A phenylalanine set among valines marks this site on 5-hydroxyisourate hydrolase from Candidatus Kentron sp. LFY. It sits in a hydrophobic strand, with a leucine- and proline-containing loop and several arginines nearby. The binder is a nanobody, numbered sequentially along its chain rather than by an antibody scheme.

Target: MMNISVHILDMADGRGATEVPIRLEREISPGQSIVVFVGITLPDGRRMDLLPKKAPMGIYRMIIDSGAYFARRDIVARFPRILITFRADQDVNYHLPVYIGPHAFQTYRGS

Starting nanobody: QVQLQESGGGLVQAGGSLRLSCTASGRTSSTEGMGWFRQAPGKEREFVATVNWIFSFTDYADSVKGRFTISRDNAKNTVYLQMNSLKPEDTAVYYCAASGRGGTRYEEYYDYWGQGTQVTVSS

Predicted complex (target, then binder):
Amino acid sequence: MMNISVHILDMADGRGATEVPIRLEREISPGQSIVVFVGITLPDGRRMDLLPKKAPMGIYRMIIDSGAYFARRDIVARFPRILITFRADQDVNYHLPVYIGPHAFQTYRGS
Amino acid sequence: QVQLQESGGGLVQAGGSLRLSCTASGRTSSTEGMGWFRQAPGKEREFVATVNWIFSFTDYADSVKGRFTISRDNAKNTVYLQMNSLKPEDTAVYYCAASGRGGTRYEEYYDYWGQGTQVTVSS
């Protein structure tokens, strides 16, 4: 069954970025979205099973509050919020790895 | 475990208002959001409103938008549902629910449920 997972890592040490606020949206039409999931990453920087059962295929957007994570560390992040839009169009698990730093971020296709 | 206690239900005439309360107790630190669902006789339970404090996110079912407002008092671990302009169609048992799995409008994200409070709107 199609699902989405995320793993957020801190660029400084390669370890999981804990308690990072994340939001997952599904695009209904241009400019319109429905919020599917709102939560934080676990101590290892992961969050699994972000979709409900029978979630529709389509365009999804992950919103990551990198700013809140770095603010807890007394760091002002250049990228306070990261938005990643991706296509989920197959019956697989879409894993989204994201490295975050105060002045850079990186993502790639993890699965 | 999280325990939820609803209050504030009752009988009200159409066009009236009620305020429901739900107080959470137990291991509340693991919850990320709370919401209200309702079930009318002979119907499936349906989403009403949710508040998630990770992003200060709120959402509402289309049938209650503009009439119902959800809010939270962090200090009291309490969520409120202010219901205005009530209609006979709002008659249902209202359930408070809490989620540690990113709860939004989808019932399956809610792991803890109250026993429900009856709201009856007479015409």

Every structure and outcome here is a computed prediction, with no experiment to confirm it.

At the start, the nanobody's CDR2 lies against target Pro21, Val38 and Ile40, while CDR3 covers Val36, Phe37 and the loop around Pro52. Glu32 in CDR1 forms a salt bridge with target Arg47. Each trial edits the incumbent, meaning the best nanobody so far.

Trial 1 pairs I54Y with T104D and is predicted to be severely damaging. Binder Ile54 in CDR2 rests on target Pro21, Gly39 and Ile40, and Thr104 in CDR3 on Val36 and Phe37. The variant cannot be placed reliably, perhaps because burying a charge against that strand is costly or because tyrosine is too large.

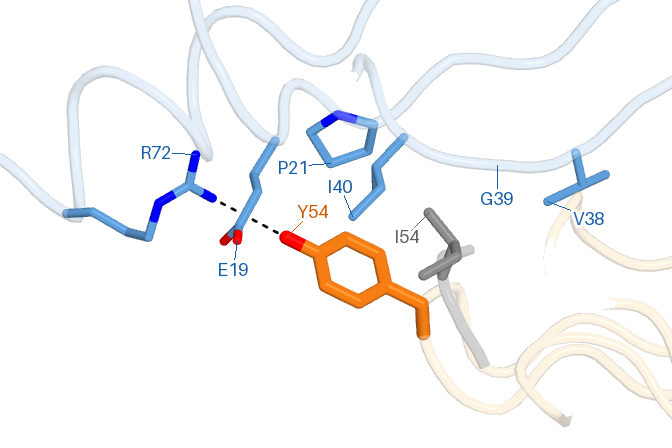
I54Y near target Pro21, Val38 and Ile40, with the old side chain gray, the new one orange and target residues blue. Each close-up shows one of several predicted models, with close polar atoms joined by dashes; the discussion ignores those that don't recur across predictions.

In trial 2, F55V and R101S are predicted to be advantageous, and both enter the incumbent. Binder Phe55 reaches target Pro21, Arg23 and Asp65, among others, whereas valine touches just Val38 and Gly39. Position 101 only grazes the target either way. Binder Glu32 and Asn52 lose hydrogen bonds to the target backbone, but Gly102 gains one to Val38 and Thr104 to Val35. Smaller side chains may let CDR3 settle along the strand.

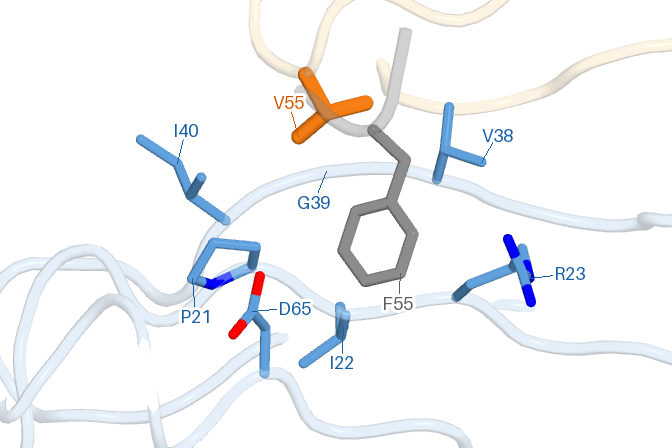
F55V beside target Pro21, Arg23, Val38 and Gly39.

Trial 3, G102K with Y106H, is predicted to be highly damaging. The incumbent's Gly102 pairs backbone to backbone with target Val38, and its Tyr106 bonds to Arg26 while lying on Val36 and Pro52. No dependable binding mode remains. Lysine may crowd the strand, and histidine may fall short of tyrosine's reach.

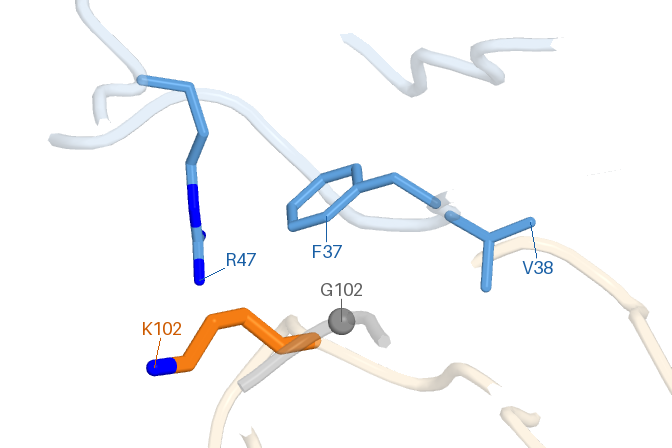
G102K near target Phe37, Val38 and Arg47.

For trial 4, the prediction is that I54Y and T104Y are strongly damaging. Binder Ile54 touches target Ile40, while Thr104 nestles against Val35 through Val38 and bonds to the strand's backbone. An aromatic ring plausibly overfills that space, although the variant's placement is too uncertain to show it.

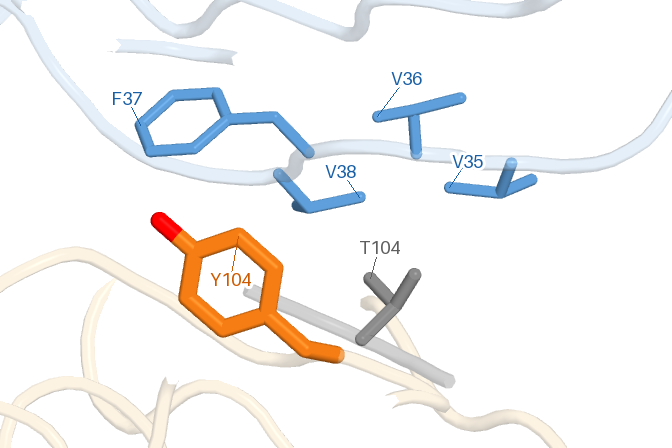
T104Y against target Val35, Val36, Phe37 and Val38.

Trial 5 brings I54M and Y109W, which are predicted to be tolerated, leaving the outcome essentially unchanged. Methionine keeps the contact with target Ile40. Tryptophan in CDR3 covers Phe37 and Leu50 through Pro52 as tyrosine does, but bonds to the backbone of Val36 instead of Leu50. Binder Thr104 loses its bond to Val35. With no net gain, neither edit is kept.

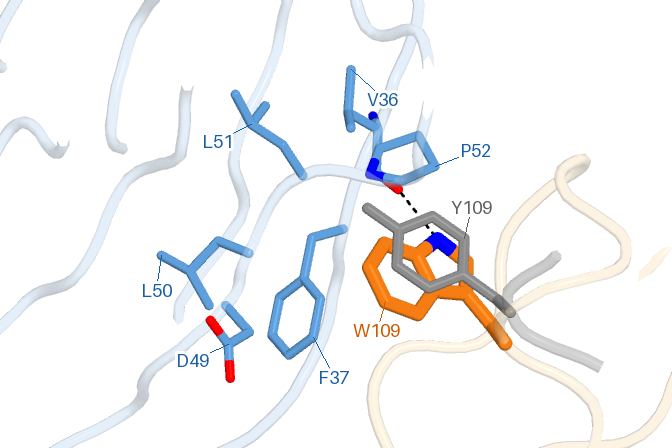
Y109W among target Val36, Phe37, Leu50 and Pro52.

T104S and E108L, in trial 6, are predicted to be very damaging. Serine still bonds to target Val35 and Val36 but loses threonine's packing against Val36 through Val38, suggesting that the methyl group matters. Leucine gives up the bond from binder Glu108 to the target's Lys53 backbone. The salt bridge to Arg47 also disappears, so several losses could contribute.

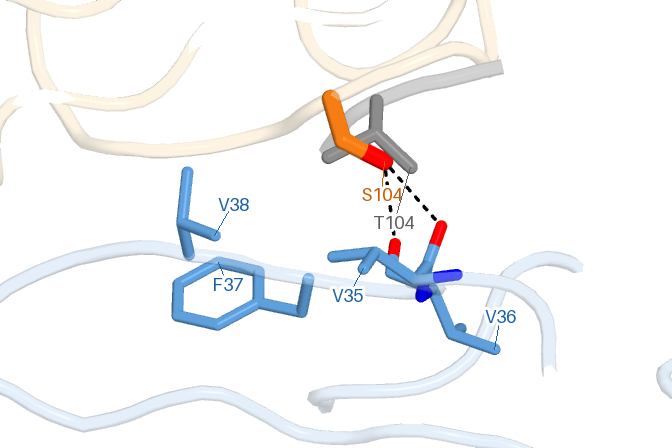
T104S alongside the target strand from Val35 to Val38.

Trial 7 combines V55A and T104R, a pair predicted to be severely damaging. No convincing complex emerges. Alanine offers less surface to target Val38 and Gly39, and a long, charged arginine probably fits poorly where threonine hugs the hydrophobic strand.

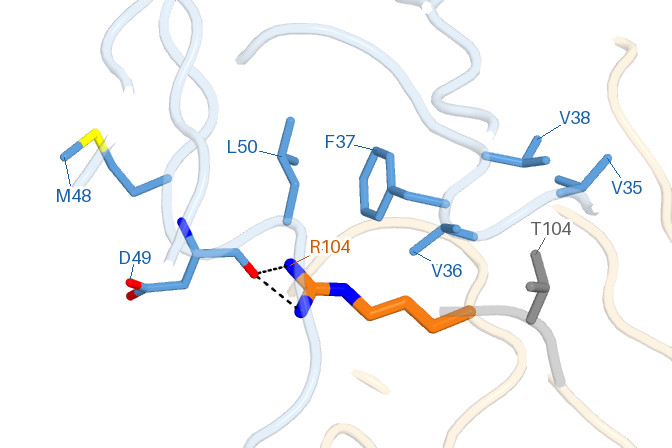
T104R with target Val36, Phe37, Asp49 and Leu50.

In trial 8, V55F with T104I is predicted to be heavily damaging. Both positions touch target Val38 in the incumbent, and enlarging them together leaves the nanobody without a reliable placement. Restoring phenylalanine may undo the earlier settling of CDR3, or isoleucine may be too long.

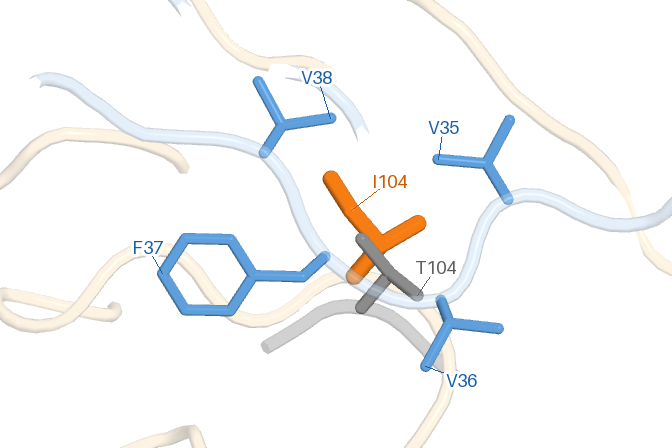
T104I next to target Val35, Val36, Phe37 and Val38.

Trial 9 makes I54L and G103P, and the predicted effect is strongly damaging. The nanobody shifts to a different position: Leu54 leaves target Ile40 and only brushes Pro43, while Pro103 meets Arg47 instead of skimming Val36 and Phe37 as glycine does. Proline's restricted backbone may redirect CDR3.

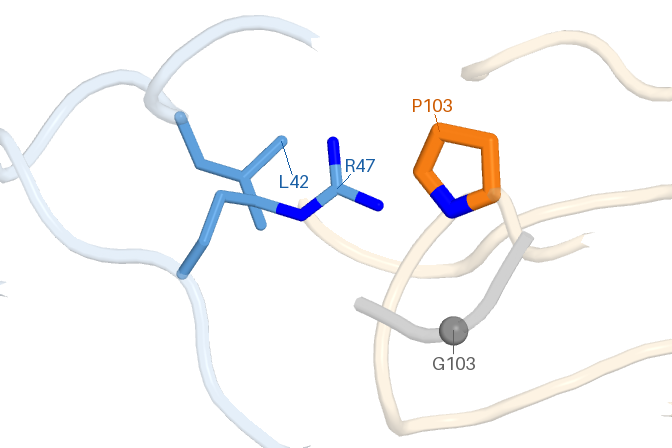
G103P near target Leu42 and Arg47, with the old binder laid onto the new pose.

N52G and I54A, the edits of trial 10, are predicted to be highly damaging. They trim the CDR2 side chains that rest on target Val38 and Ile40. The variant has no well-defined docking, consistent with these modest contacts helping to position the nanobody.

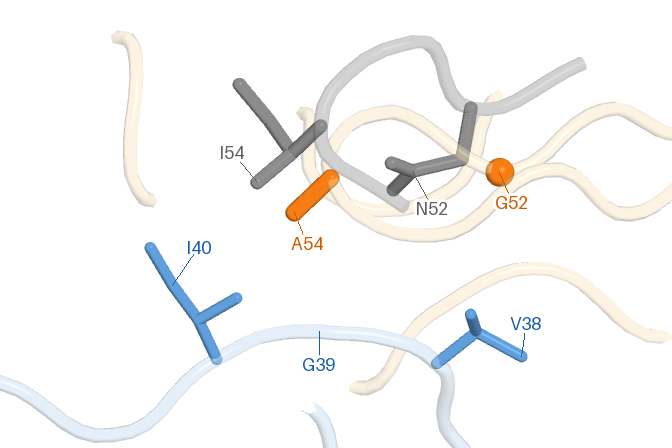
I54A and N52G opposite target Val38, Gly39 and Ile40.

Trial 11 joins G102L to T104I and is predicted to be very damaging. In the incumbent, these positions pair with the backbone of target Val38 and Val36, respectively. Extra bulk could hold the chains apart, but the modelled complex is too uncertain to reveal new contacts.

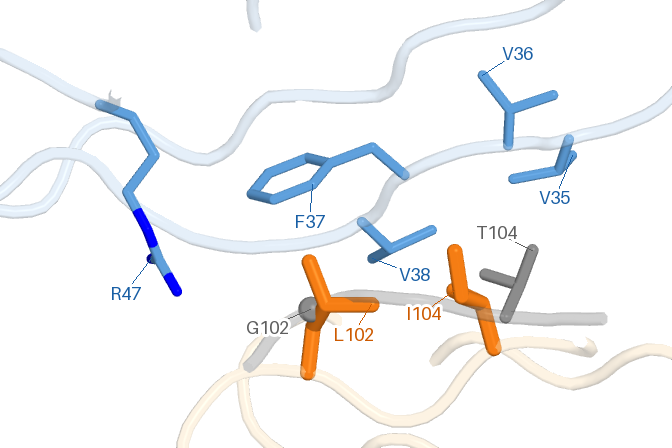
T104I and G102L near target Val35 through Val38 and Arg47.

With N52Q and R105K, trial 12 is predicted to be severely damaging. Binder Asn52 leans on target Val38 and Arg105 on Ile34. Both edits are conservative, yet no trustworthy arrangement survives, and the contacts do not explain why.

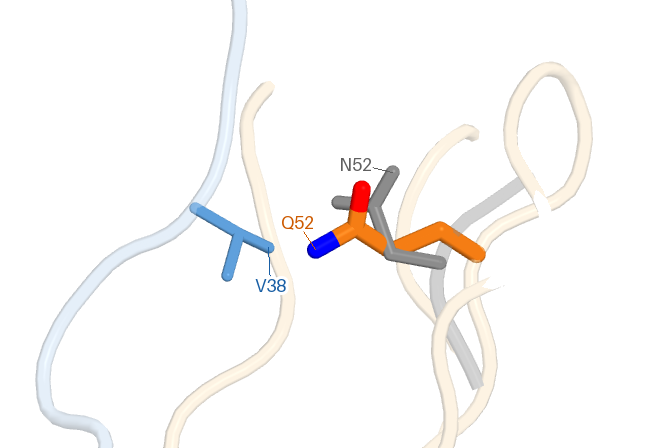
N52Q beside target Val38, with the variant laid onto the earlier design's pose.

Trial 13, I54V plus E108V, is predicted to be damaging, though less drastically. The valines keep the contacts with target Ile40 and Pro52, and binder Tyr109 gains a bond to the Asp49 backbone. The bond from position 108 to the target's Lys53 backbone is lost, as with leucine, which suggests that glutamate's polar end is useful here.

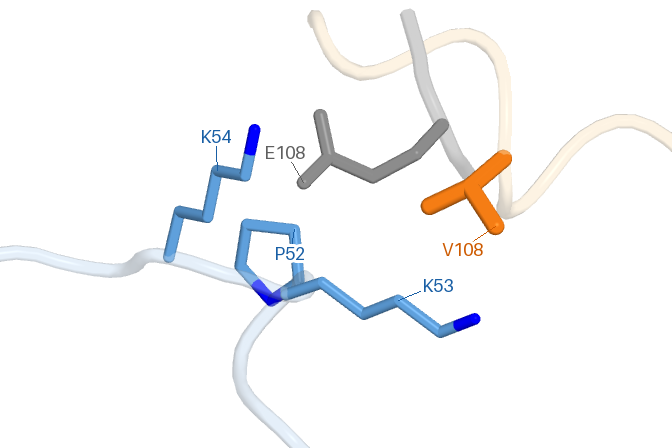
E108V beside target Pro52, Lys53 and Lys54.

In trial 14, T104V and Y109Q are predicted to be advantageous, and both are carried forward. Valine loses threonine's hydrogen bonds but retains its packing from target Val35 through Val38. The two have nearly the same shape, so fit may matter more than the hydroxyl. Glutamine trades tyrosine's contacts with Phe37 and the Leu50 loop for a bond to the Val36 backbone, possibly replacing the one threonine supplies. Neither edit can be credited alone.

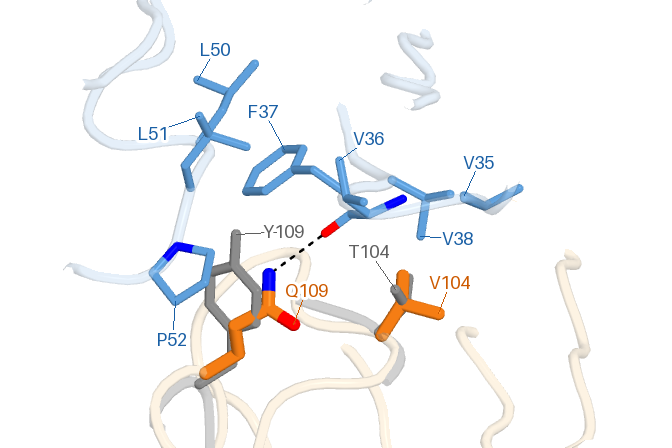
T104V and Y109Q with target Val36, Phe37, Leu50 and Pro52.

Trial 15 introduces F57L and Y106E, predicted to be strongly damaging. Leucine in CDR2 still touches target Val35 and Val38, while glutamate keeps Pro52 but loses tyrosine's contact with Val36. That small change only partly explains so large an effect; the aromatic rings may cover these nonpolar surfaces better.

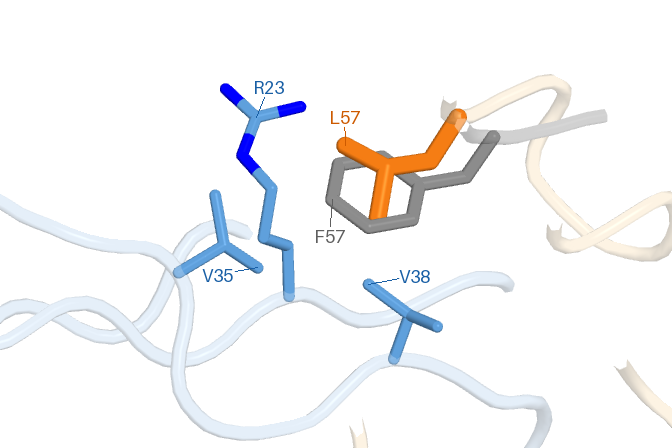
F57L near target Arg23, Val35 and Val38.

For trial 16, F57V with G102P is predicted to be heavily damaging. The nanobody finds no clear seat on the target. Proline lacks a backbone NH and restricts the loop where Gly102 pairs with target Val38, and valine probably covers less of Val35 and Val38 than Phe57 does.

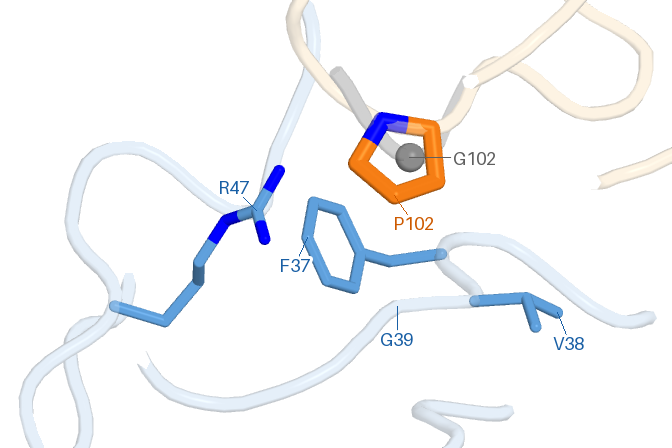
G102P by target Phe37, Val38, Gly39 and Arg47.

Trial 17 pairs T31L with R105Y and is predicted to be advantageous, so both join the incumbent. Position 31 in CDR1 makes no consistent target contact before or after, and tyrosine lies on target Ile34 as arginine does. Nearby, binder Val104 gains a backbone pairing with Val36, and Tyr106 bonds to Arg26 and reaches Pro56, while Glu108 leaves Pro52. An uncharged ring may suit Ile34 and seat the loop better, though Leu31 could help indirectly.

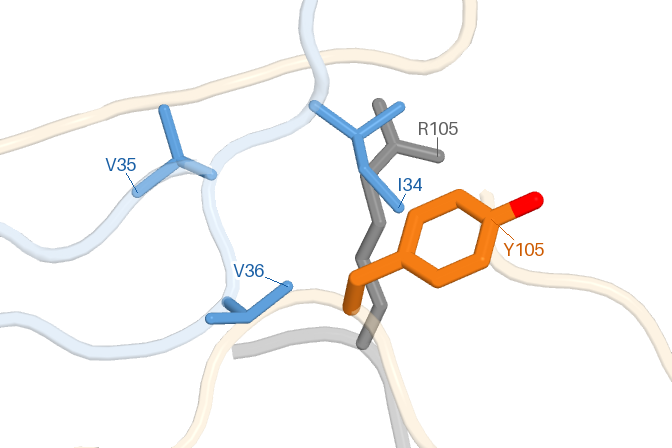
R105Y beside target Ile34, Val35 and Val36.

The best design overall carries T31L, F55V, R101S, T104V, R105Y and Y109Q. It is predicted to be far better than the start, with a confidently modelled interface.

Final nanobody: QVQLQESGGGLVQAGGSLRLSCTASGRTSSLEGMGWFRQAPGKEREFVATVNWIVSFTDYADSVKGRFTISRDNAKNTVYLQMNSLKPEDTAVYYCAASGSGGVYYEEQYDYWGQGTQVTVSS

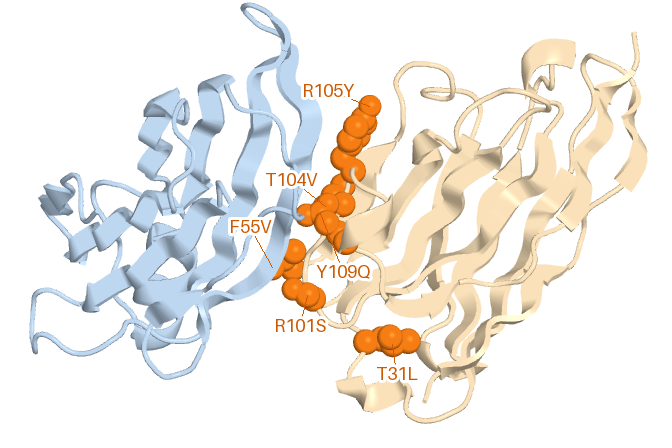
The whole final complex, with the target pale blue, the binder pale orange and side chains that differ from the start as orange spheres.

The predictions favor a CDR3 lying closely along the target strand from Ile34 to Val38. That means glycine at binder position 102 for backbone pairing with Val38, a flexible Gly103, and a compact, beta-branched residue at 104. Valine does well there alongside Gln109, which in the final complex bonds to the backbone of target Val36 and Leu50. Tyrosines at binder positions 105 and 106 cover target Ile34 and the Val36, Pro52 and Pro56 patch, with Tyr106 also bonding to Arg26.

Around this core, the favored binder keeps Asn52 and an aromatic Phe57 on target Val38, a medium-sized hydrophobic side chain such as isoleucine or methionine at 54 on Ile40, and a small valine at 55. It also retains Glu32 opposite target Arg47 and glutamate at 108. The predictions argue against charge, extra bulk or serine at 104, replacing the glycines at 102 and 103, and stripping CDR2 of its packing side chains. Since the edits all come in pairs, each single-position preference remains an inference.